Designing an antibody Fv against a bacterial OmpR/PhoB-type domain

The target was a bacterial OmpR/PhoB-type domain-containing protein: MGKLLLLTLNEQEENAIDKIISALADYIELETVQVVPASVLSFPGLEIKQNQRKVFQDGKEINLTRLEYNTLVLLASNPGIVFTQTQIFEAVWNMDSDSCHSSVVNVIYNLRKKIEPNSKNPTYIKTVLGVGYKFDI

The starting Fv, numbered sequentially along each chain, was: VH: QITLKESGPTLVKPTQTLTLTCTFSGFSFTTSDINISWIRQPPGKALEWLALINYNDVKFNNPSLKSRLTVTKDTSKNQVVLTMTNMDPVDTATYYCARQSGDHGFGYWGQGTLVTVSS VL: DIQMTQSPSSLSTSVGDRVTITCRASQGILEYLAWYQQKPGKAPKLLIYEADVLHSGVASRFSGSGSGTDFTFTISSLQPEDVATYFCQQYRELPLTFGQGTKLEIK

The predicted pose of the binder on its target:
């Protein structure tokens, strides 16, 4: 069973890759490491252009709040992975210095109303009762 | 067609452990938004949700029953099993298993099984 | 835990009458509320989910409305087969909780 490590680094942090690889070399044989930037996420009926922070439904731009956008990107970058409310809160609210502690449930509710063709029968963002939410089409 | 059916003992004595089996058909438990719950109803009283298990084997118990509950599944047999320890006469109820998908309510229920707890 | 309180606890009315049952949550649940019908000796039957969406195969005389904390269930014209206990259930958060039920009878 293999393990996958994904890192997103800014320009100031790019040399950390060499240090991480060097720190691990004494303990494991590393396979080739390749960094692939994710600039566009595309799904049937939904497109996310991350470099522009823009979201399109059926080609039409949709305006999201910062919390809605960051939540969508978290879920859509990890299709099929279930995130708990706590995980979403820590990942998304920590990335937004202006946020008040809005309920994750309220953010998902409003996000669905904006991106789902029918928010009461969602096709992108699905609830896993008791656990959290996932992006799963 | 989707069906669920509860099976197990109908009479247990106080302090004994109850084991109930929900056998289902007509759907795959590998569908990503399916959960099966155990729900009970004392005679003439309100329904009480006990526990759920989902497709990823994630489980939740009602905190009001502390650690008395265990729920497991066997997808090869299309079964979900509830174990409830230290039974008491107040636990006398009809026990149901029910299926929920996504943000919908419980659309499919078993017929229920009455479990009586007495000496 | 979210407490669900129904009103009235019982109701007796005539065939053809409009029936209204209310459900109040102790805290906001958005629209994550379901309504069930239960006849004596039978399992509950889902009628409505997400406050106002009619479940497949359910007669159109049944409807629901509301959001937040206050919800209403309506039978537009009571039929003899509608004699049952009706109850609401929230699924905004665990533990899932049910109203105590409203027993509906025909005069």
């Amino acid at each position: 069973m293999g393990k996958l490590l994904l890192l997103t680094l800014n320009e100031q942090e790019e040399n950390a890759i060499d240090k991480i690889i060097s720190a691990l070399a004494d303990y494991i044989e590393l396979e080739t490491v390749q960094v692939v930037p994710a600039s566009v996420l595309s799904f049937p009926g939904l497109e996310i252009k991350q470099n522009q922070r823009k979201v399109f439904q059926d080609g039409k731009e949709i305006n999201l709040t910062r919390l809605e956008y960051n939540t969508l990107v978290l879920l859509a970058s990890n299709p099929g992975i279930v995130f708990t409310q706590t995980q979403i809160f820590e990942a998304v609210w920590n990335m937004d210095s202006d946020s008040c502690h809005s309920s994750v449930v309220n953010v998902i509710y409003n996000l669905r109303k904006k991106i789902e063709p029918n928010s009461k029968n969602p096709t992108y963002i699905k609830t896993v009762l008791g656990v959290g939410y996932k992006f799963d089409i | 067609q989707i069906t669920l059916k509860e099976s197990g003992p109908t009479l247990v004595k106080p302090t004994q452990t109850l084991t109930l089996t929900c056998t289902f058909s007509g759907f795959s438990f590998t569908t990503s938004d399916i959960n099966i719950s155990w729900i009970r109803q004392p005679p003439g009283k309100a329904l009480e949700w006990l526990a759920l298990i989902n497709y990823n084997d994630v489980k939740f118990n009602n905190p009001s029953l502390k650690s008395r509950l265990t729920v497991t599944k066997d997808t090869s047999k299309n079964q979900v099993v509830l174990t409830m320890t230290n039974m008491d006469p107040v636990d006398t109820a009809t026990y149901y298993c029910a299926r929920q998908s996504g943000d919908h309510g419980f659309g499919y229920w078993g017929q229920g099984t009455l479990v009586t707890v007495s000496s | 835990d979210i407490q669900m309180t129904q009103s009235p606890s019982s109701l007796s009315t005539s065939v053809g009458d409009r029936v209204t049952i209310t459900c109040r949550a102790s805290q906001g649940i958005l629209e994550y509320l379901a309504w069930y019908q239960q006849k004596p000796g039978k399992a509950p039957k889902l009628l409505i989910y997400e406050a106002d969406v009619l479940h497949s195969g359910v007669a159109s005389r049944f409807s629901g409305s509301g959001s937040g904390t206050d919800f209403t269930f309506t039978i537009s014209s009571l039929q003899p087969e509608d004699v049952a206990t009706y109850f609401c259930q929230q699924y905004r958060e665990l533990p899932l909780t049910f109203g105590q039920g409203t027993k509906l009878e025909i005069k």

All structures and binding outcomes here are computed predictions, not experimental measurements.

The first candidate changed E to D at light-chain position 50 in CDR-L2, where the glutamate lay against target K120 and shared a backbone hydrogen bond with it. The calculation strongly disfavored this and gave no reliable binding pose. Aspartate keeps the charge but is one carbon shorter, so reach may have mattered.

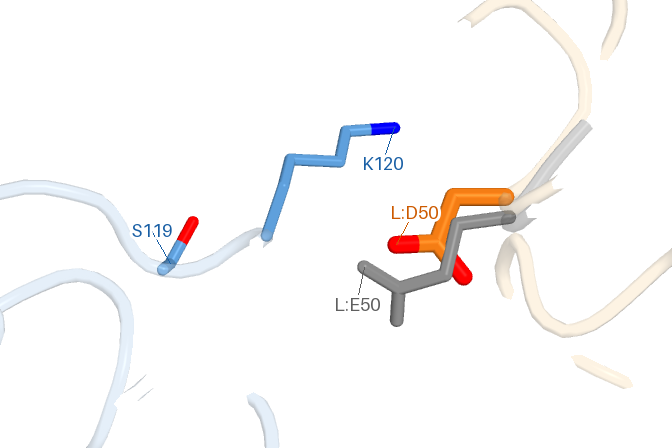
E to D at light-chain position 50, with the old side chain gray, the new one orange and target S119 and K120 blue. Only one of the repeated predictions is pictured each time, with dashes for its possible hydrogen bonds; the discussion ignores those that don't recur across predictions.

Next came L to W at light-chain position 30 in CDR-L1, where the leucine rested on target Y109. This ranked far lower than the starting design, and the Fv could not be placed with confidence. The bulky indole may have fitted poorly against the target helix.

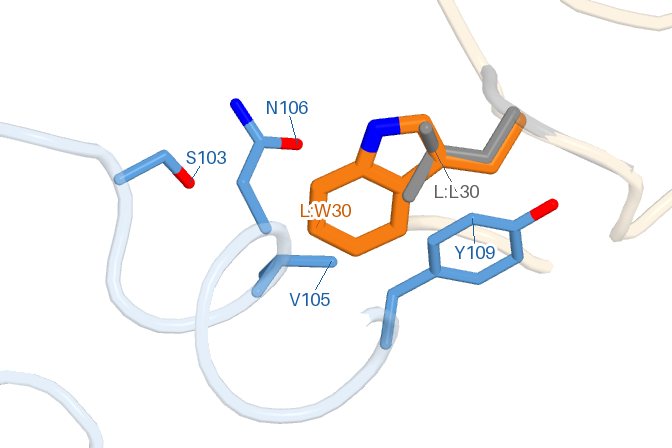
L to W at light-chain position 30, overlaid on the earlier pose near target V105, N106 and Y109.

In CDR-L3, L to V at light-chain position 94 replaced a leucine that covered target loop residues L129 and G130. The candidate ranked lower than the start. Its pose was uncertain, but valine is shorter and branches nearer the backbone, so it probably could not reproduce leucine's fit.

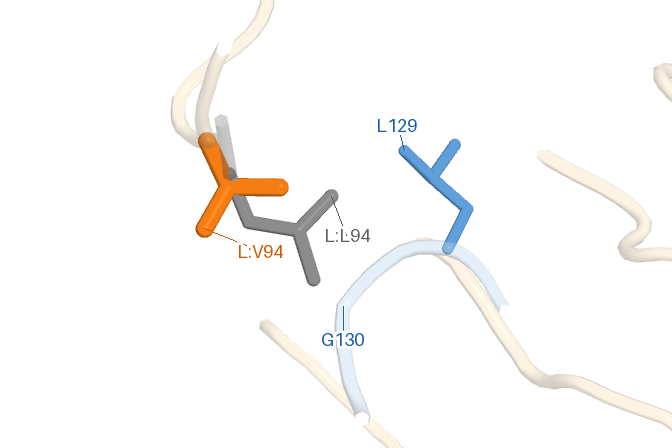
L to V at light-chain position 94, beside target L129 and G130.

Another candidate paired H to L at heavy-chain position 104 in CDR-H3 with R to F at light-chain position 92 in CDR-L3. The histidine had grazed target K120 and N121, and the arginine had leaned on target V105. The pair was heavily disfavored, with no dependable pose. Both changes swapped polar groups for hydrophobic ones, which may have suited the site poorly, but their effects could not be separated.

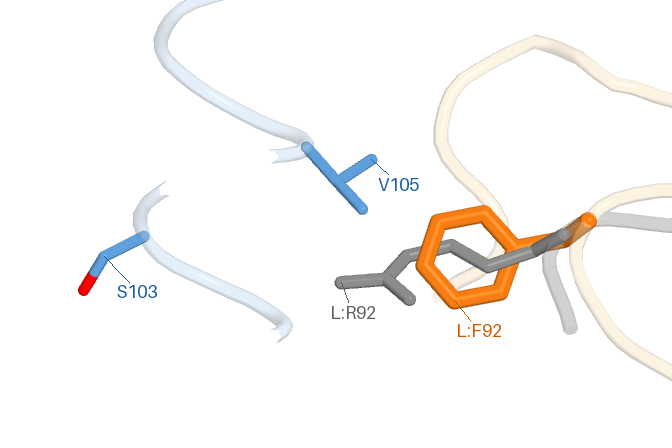
R to F at light-chain position 92, with target S103 and V105.

In CDR-H2, N to Y at heavy-chain position 54 replaced an asparagine that only brushed target V128 and V131. This ranked higher and became the best design so far. The tyrosine packed against target V128 and hydrogen-bonded to the backbone of target L129. A ring long enough to reach the surface, tipped with a hydroxyl, apparently outweighed the packing lost between heavy-chain L52 and target L129 and between heavy-chain V58 and target V131.

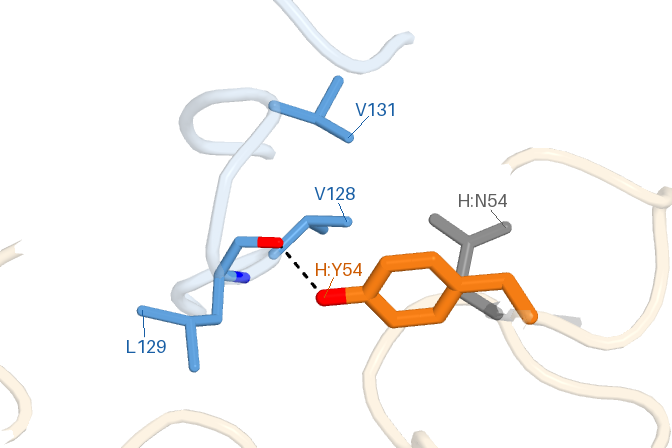
N to Y at heavy-chain position 54, among target V128, L129 and V131.

With heavy-chain Y54 retained, L to V at heavy-chain position 52 in CDR-H2 was combined with L to Q at light-chain position 30. The former leucine now made only glancing contact with target L129, while the latter sat against target V105 and Y109. The result ranked far lower and had no trustworthy pose. Polar glutamine may have matched that hydrophobic patch poorly, though the shorter valine could also have been responsible.

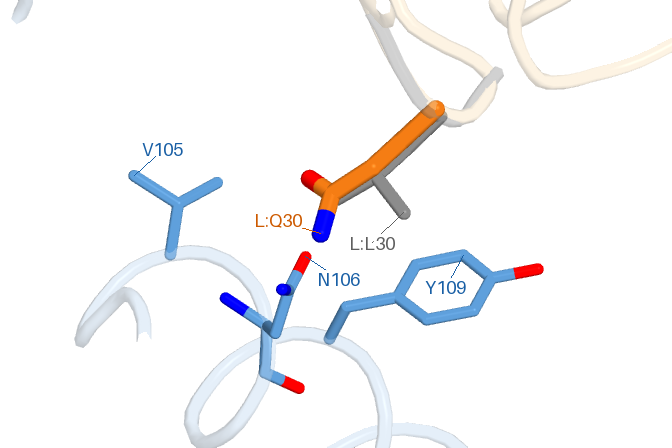
L to Q at light-chain position 30, overlaid on the earlier pose near target V105, N106 and Y109.

The next candidate joined D to N at heavy-chain position 103 in CDR-H3 with E to D at light-chain position 50. Heavy-chain D103 had formed a salt bridge with target R112, hydrogen-bonded to target T127 and packed against target P122 and T127. Light-chain E50 had still engaged target K120. The calculation strongly disfavored the combination and left its pose unresolved. Neutral asparagine cannot form a salt bridge, but the light-chain change had already been very costly alone, so the price of losing the charge remained unknown.

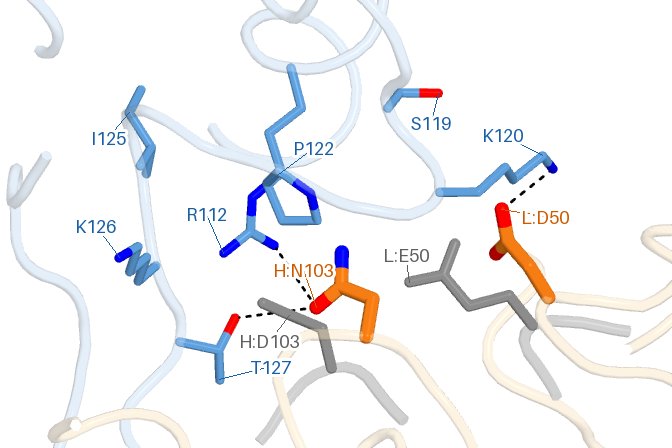
D to N at heavy-chain position 103 and E to D at light-chain position 50, with target residues including R112, K120, P122 and T127.

L to Y at light-chain position 94 again replaced the leucine lying over target L129 and G130. It ranked far below the best design so far, without a convincing pose. Taken with the valine result, this suggested a closely fitted spot that tolerated neither a smaller side chain nor a large ring.

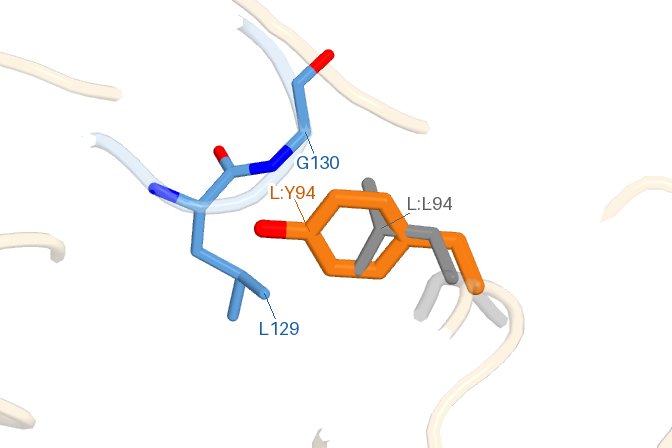
L to Y at light-chain position 94, overlaid on the earlier pose beside target L129 and G130.

Then came S to E at heavy-chain position 101 in CDR-H3, together with V to A at light-chain position 53 in CDR-L2. The serine had no consistent target contact, and the valine touched target K120. The calculation favored the pair, and both were carried forward. The glutamate made no lasting contact either, while the alanine stayed against K120. That target lysine also gained packing from light-chain framework residue Y49 and a hydrogen bond from heavy-chain H104 to its backbone. The Fv may have settled more closely around it, though neither change could be credited alone.

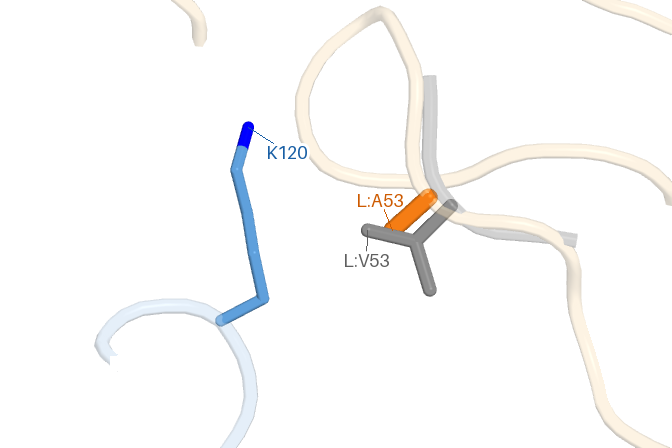
V to A at light-chain position 53, next to target K120.

On that background, L to I at light-chain position 94 exchanged the leucine on target L129 and G130 for its isomer. The candidate ranked far lower. Isoleucine kept the packing on G130 but not on L129, the pose shifted, and heavy-chain H104 lost its hydrogen bond to target K120. With size and hydrophobicity essentially unchanged, side-chain shape was the likely cause.

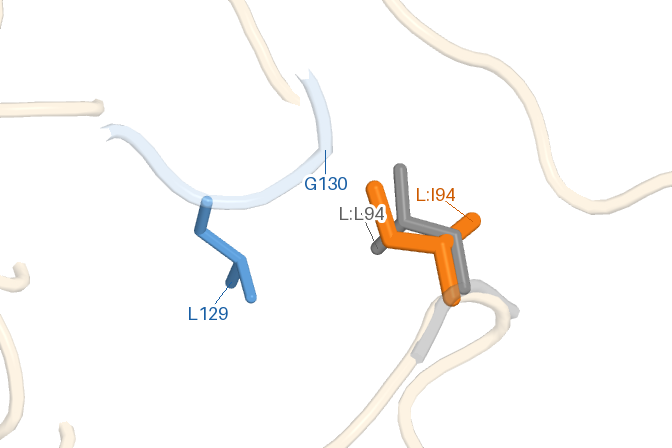
L to I at light-chain position 94, with target L129 and G130.

Also in CDR-L3, Y to M at light-chain position 91 replaced a tyrosine that scarcely reached target L129. This was favored by the calculation and kept. Methionine touched L129 just as lightly, but light-chain Y32 now packed against target Y109. Heavy-chain D33 also gained a salt bridge to target K134, while coming near the like-charged target D136. The benefit was probably indirect, with a slimmer, flexible side chain letting its neighbors adjust.

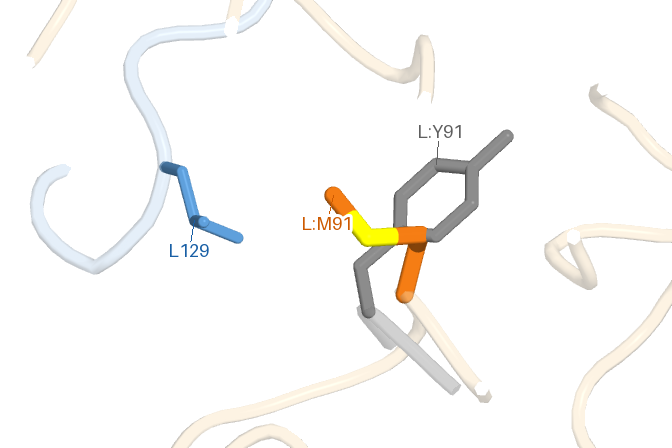
Y to M at light-chain position 91, near target L129.

The following candidate combined Q to G at heavy-chain position 100 in CDR-H3 with H to E at light-chain position 55 in CDR-L2. The glutamine had skimmed target L129, and the histidine had no regular target partner. Ranking higher, the candidate became the best design so far. Neither new residue held a target contact, and the hydrogen bond from heavy-chain H104 to target K120 disappeared, so the contacts did not explain the gain.

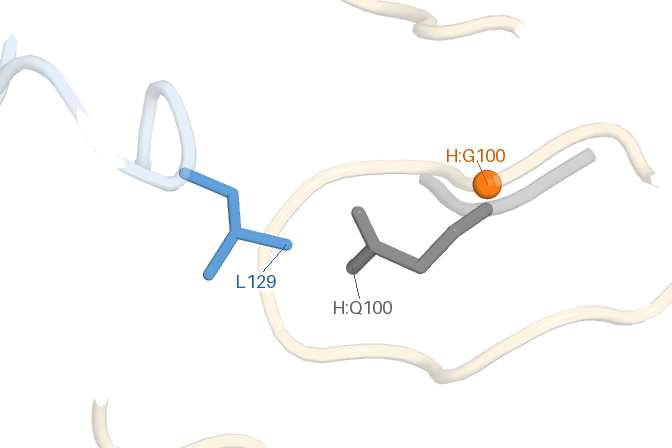
Q to G at heavy-chain position 100, near target L129.

M to Y at light-chain position 91 then put the original residue back in place of the methionine that brushed target L129. The reversal ranked lower, so methionine stayed. Tyrosine again made only marginal contact, and light-chain Y32 lost its packing against target Y109, supporting the idea that position 91 acted through Y32.

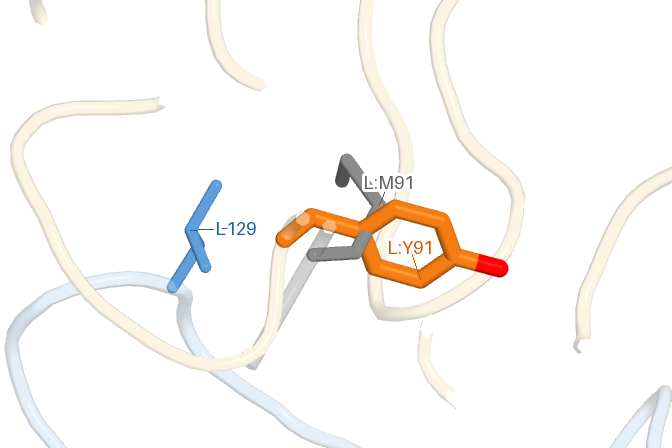
M to Y at light-chain position 91, near target L129.

L to D at light-chain position 96 in CDR-L3 replaced a leucine that pressed against target L129. The calculation disfavored it. Aspartate hardly touched L129, and a short, charged side chain was probably a poor partner for that hydrophobic residue.

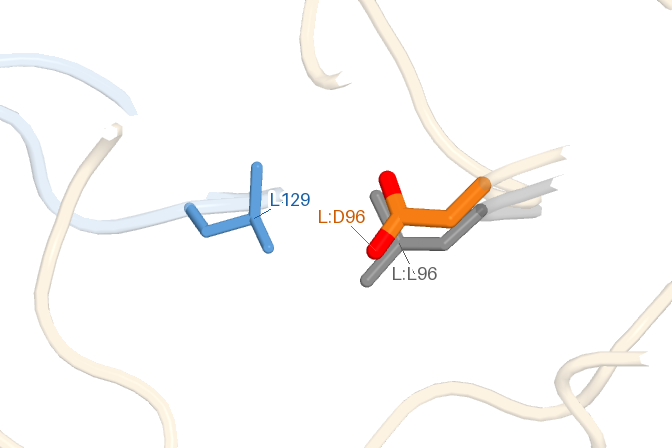
L to D at light-chain position 96, beside target L129.

Another pair was Y to L at heavy-chain position 54 and G to T at heavy-chain position 102 in CDR-H3. The tyrosine had contacted target V128 and the backbone of target L129, while the glycine had only grazed target T127 and L129. This candidate ranked far lower. Leucine, which has no hydroxyl, made just faint contact with target V128, L129 and V131. Threonine packed against T127 and L129, but heavy-chain D103 stopped packing on T127, and light-chain E31 lost a salt bridge to target K113. These losses apparently outweighed both the new packing and the separation of heavy-chain D33 from target D136, although the blame could not be assigned to either change.

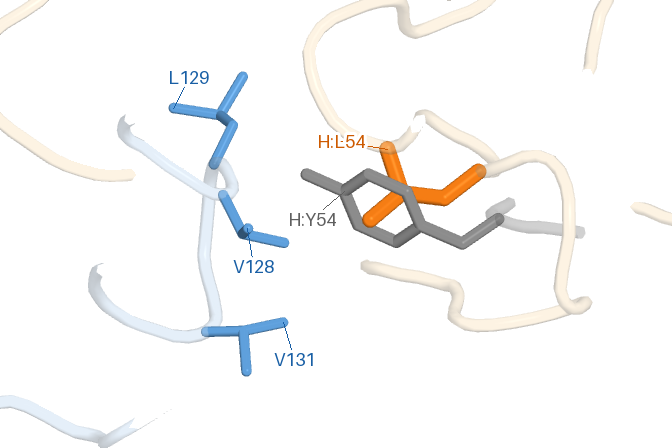
Y to L at heavy-chain position 54, among target V128, L129 and V131.

The best design overall carried heavy-chain Y54, G100 and E101 with light-chain A53, E55 and M91. It ranked far higher than the start and had a confidently predicted interface.

Its sequence was: VH: QITLKESGPTLVKPTQTLTLTCTFSGFSFTTSDINISWIRQPPGKALEWLALIYYNDVKFNNPSLKSRLTVTKDTSKNQVVLTMTNMDPVDTATYYCARGEGDHGFGYWGQGTLVTVSS VL: DIQMTQSPSSLSTSVGDRVTITCRASQGILEYLAWYQQKPGKAPKLLIYEADALESGVASRFSGSGSGTDFTFTISSLQPEDVATYFCQQMRELPLTFGQGTKLEIK

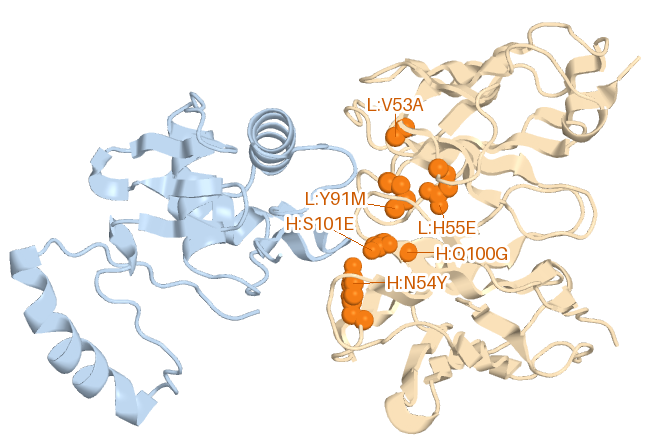
The whole final complex, with the target pale blue, the binder pale orange and the side chains that differ from the start as orange spheres.

For this target, the predictions favored closely fitted hydrophobic side chains around target V128 to V131. These included leucines at light-chain positions 94 and 96, heavy-chain L52 and F60, and a tyrosine at heavy-chain position 54 that could also hydrogen-bond to the target backbone. On the helix, light-chain L30, Y32 and R92 covered target V105 and Y109, apparently helped by methionine at light-chain position 91.

The favored designs also met the target's basic residues with acids: heavy-chain D103 at target R112, heavy-chain D33 at target K134, light-chain E31 at target K113 and K120, and light-chain E50 and D52 at target K120. Most of these were never changed individually. The clearest things to avoid, by the calculation, were shortening light-chain E50 to aspartate, putting tryptophan at light-chain position 30 or aspartate at light-chain position 96, and replacing light-chain L94, even with isoleucine.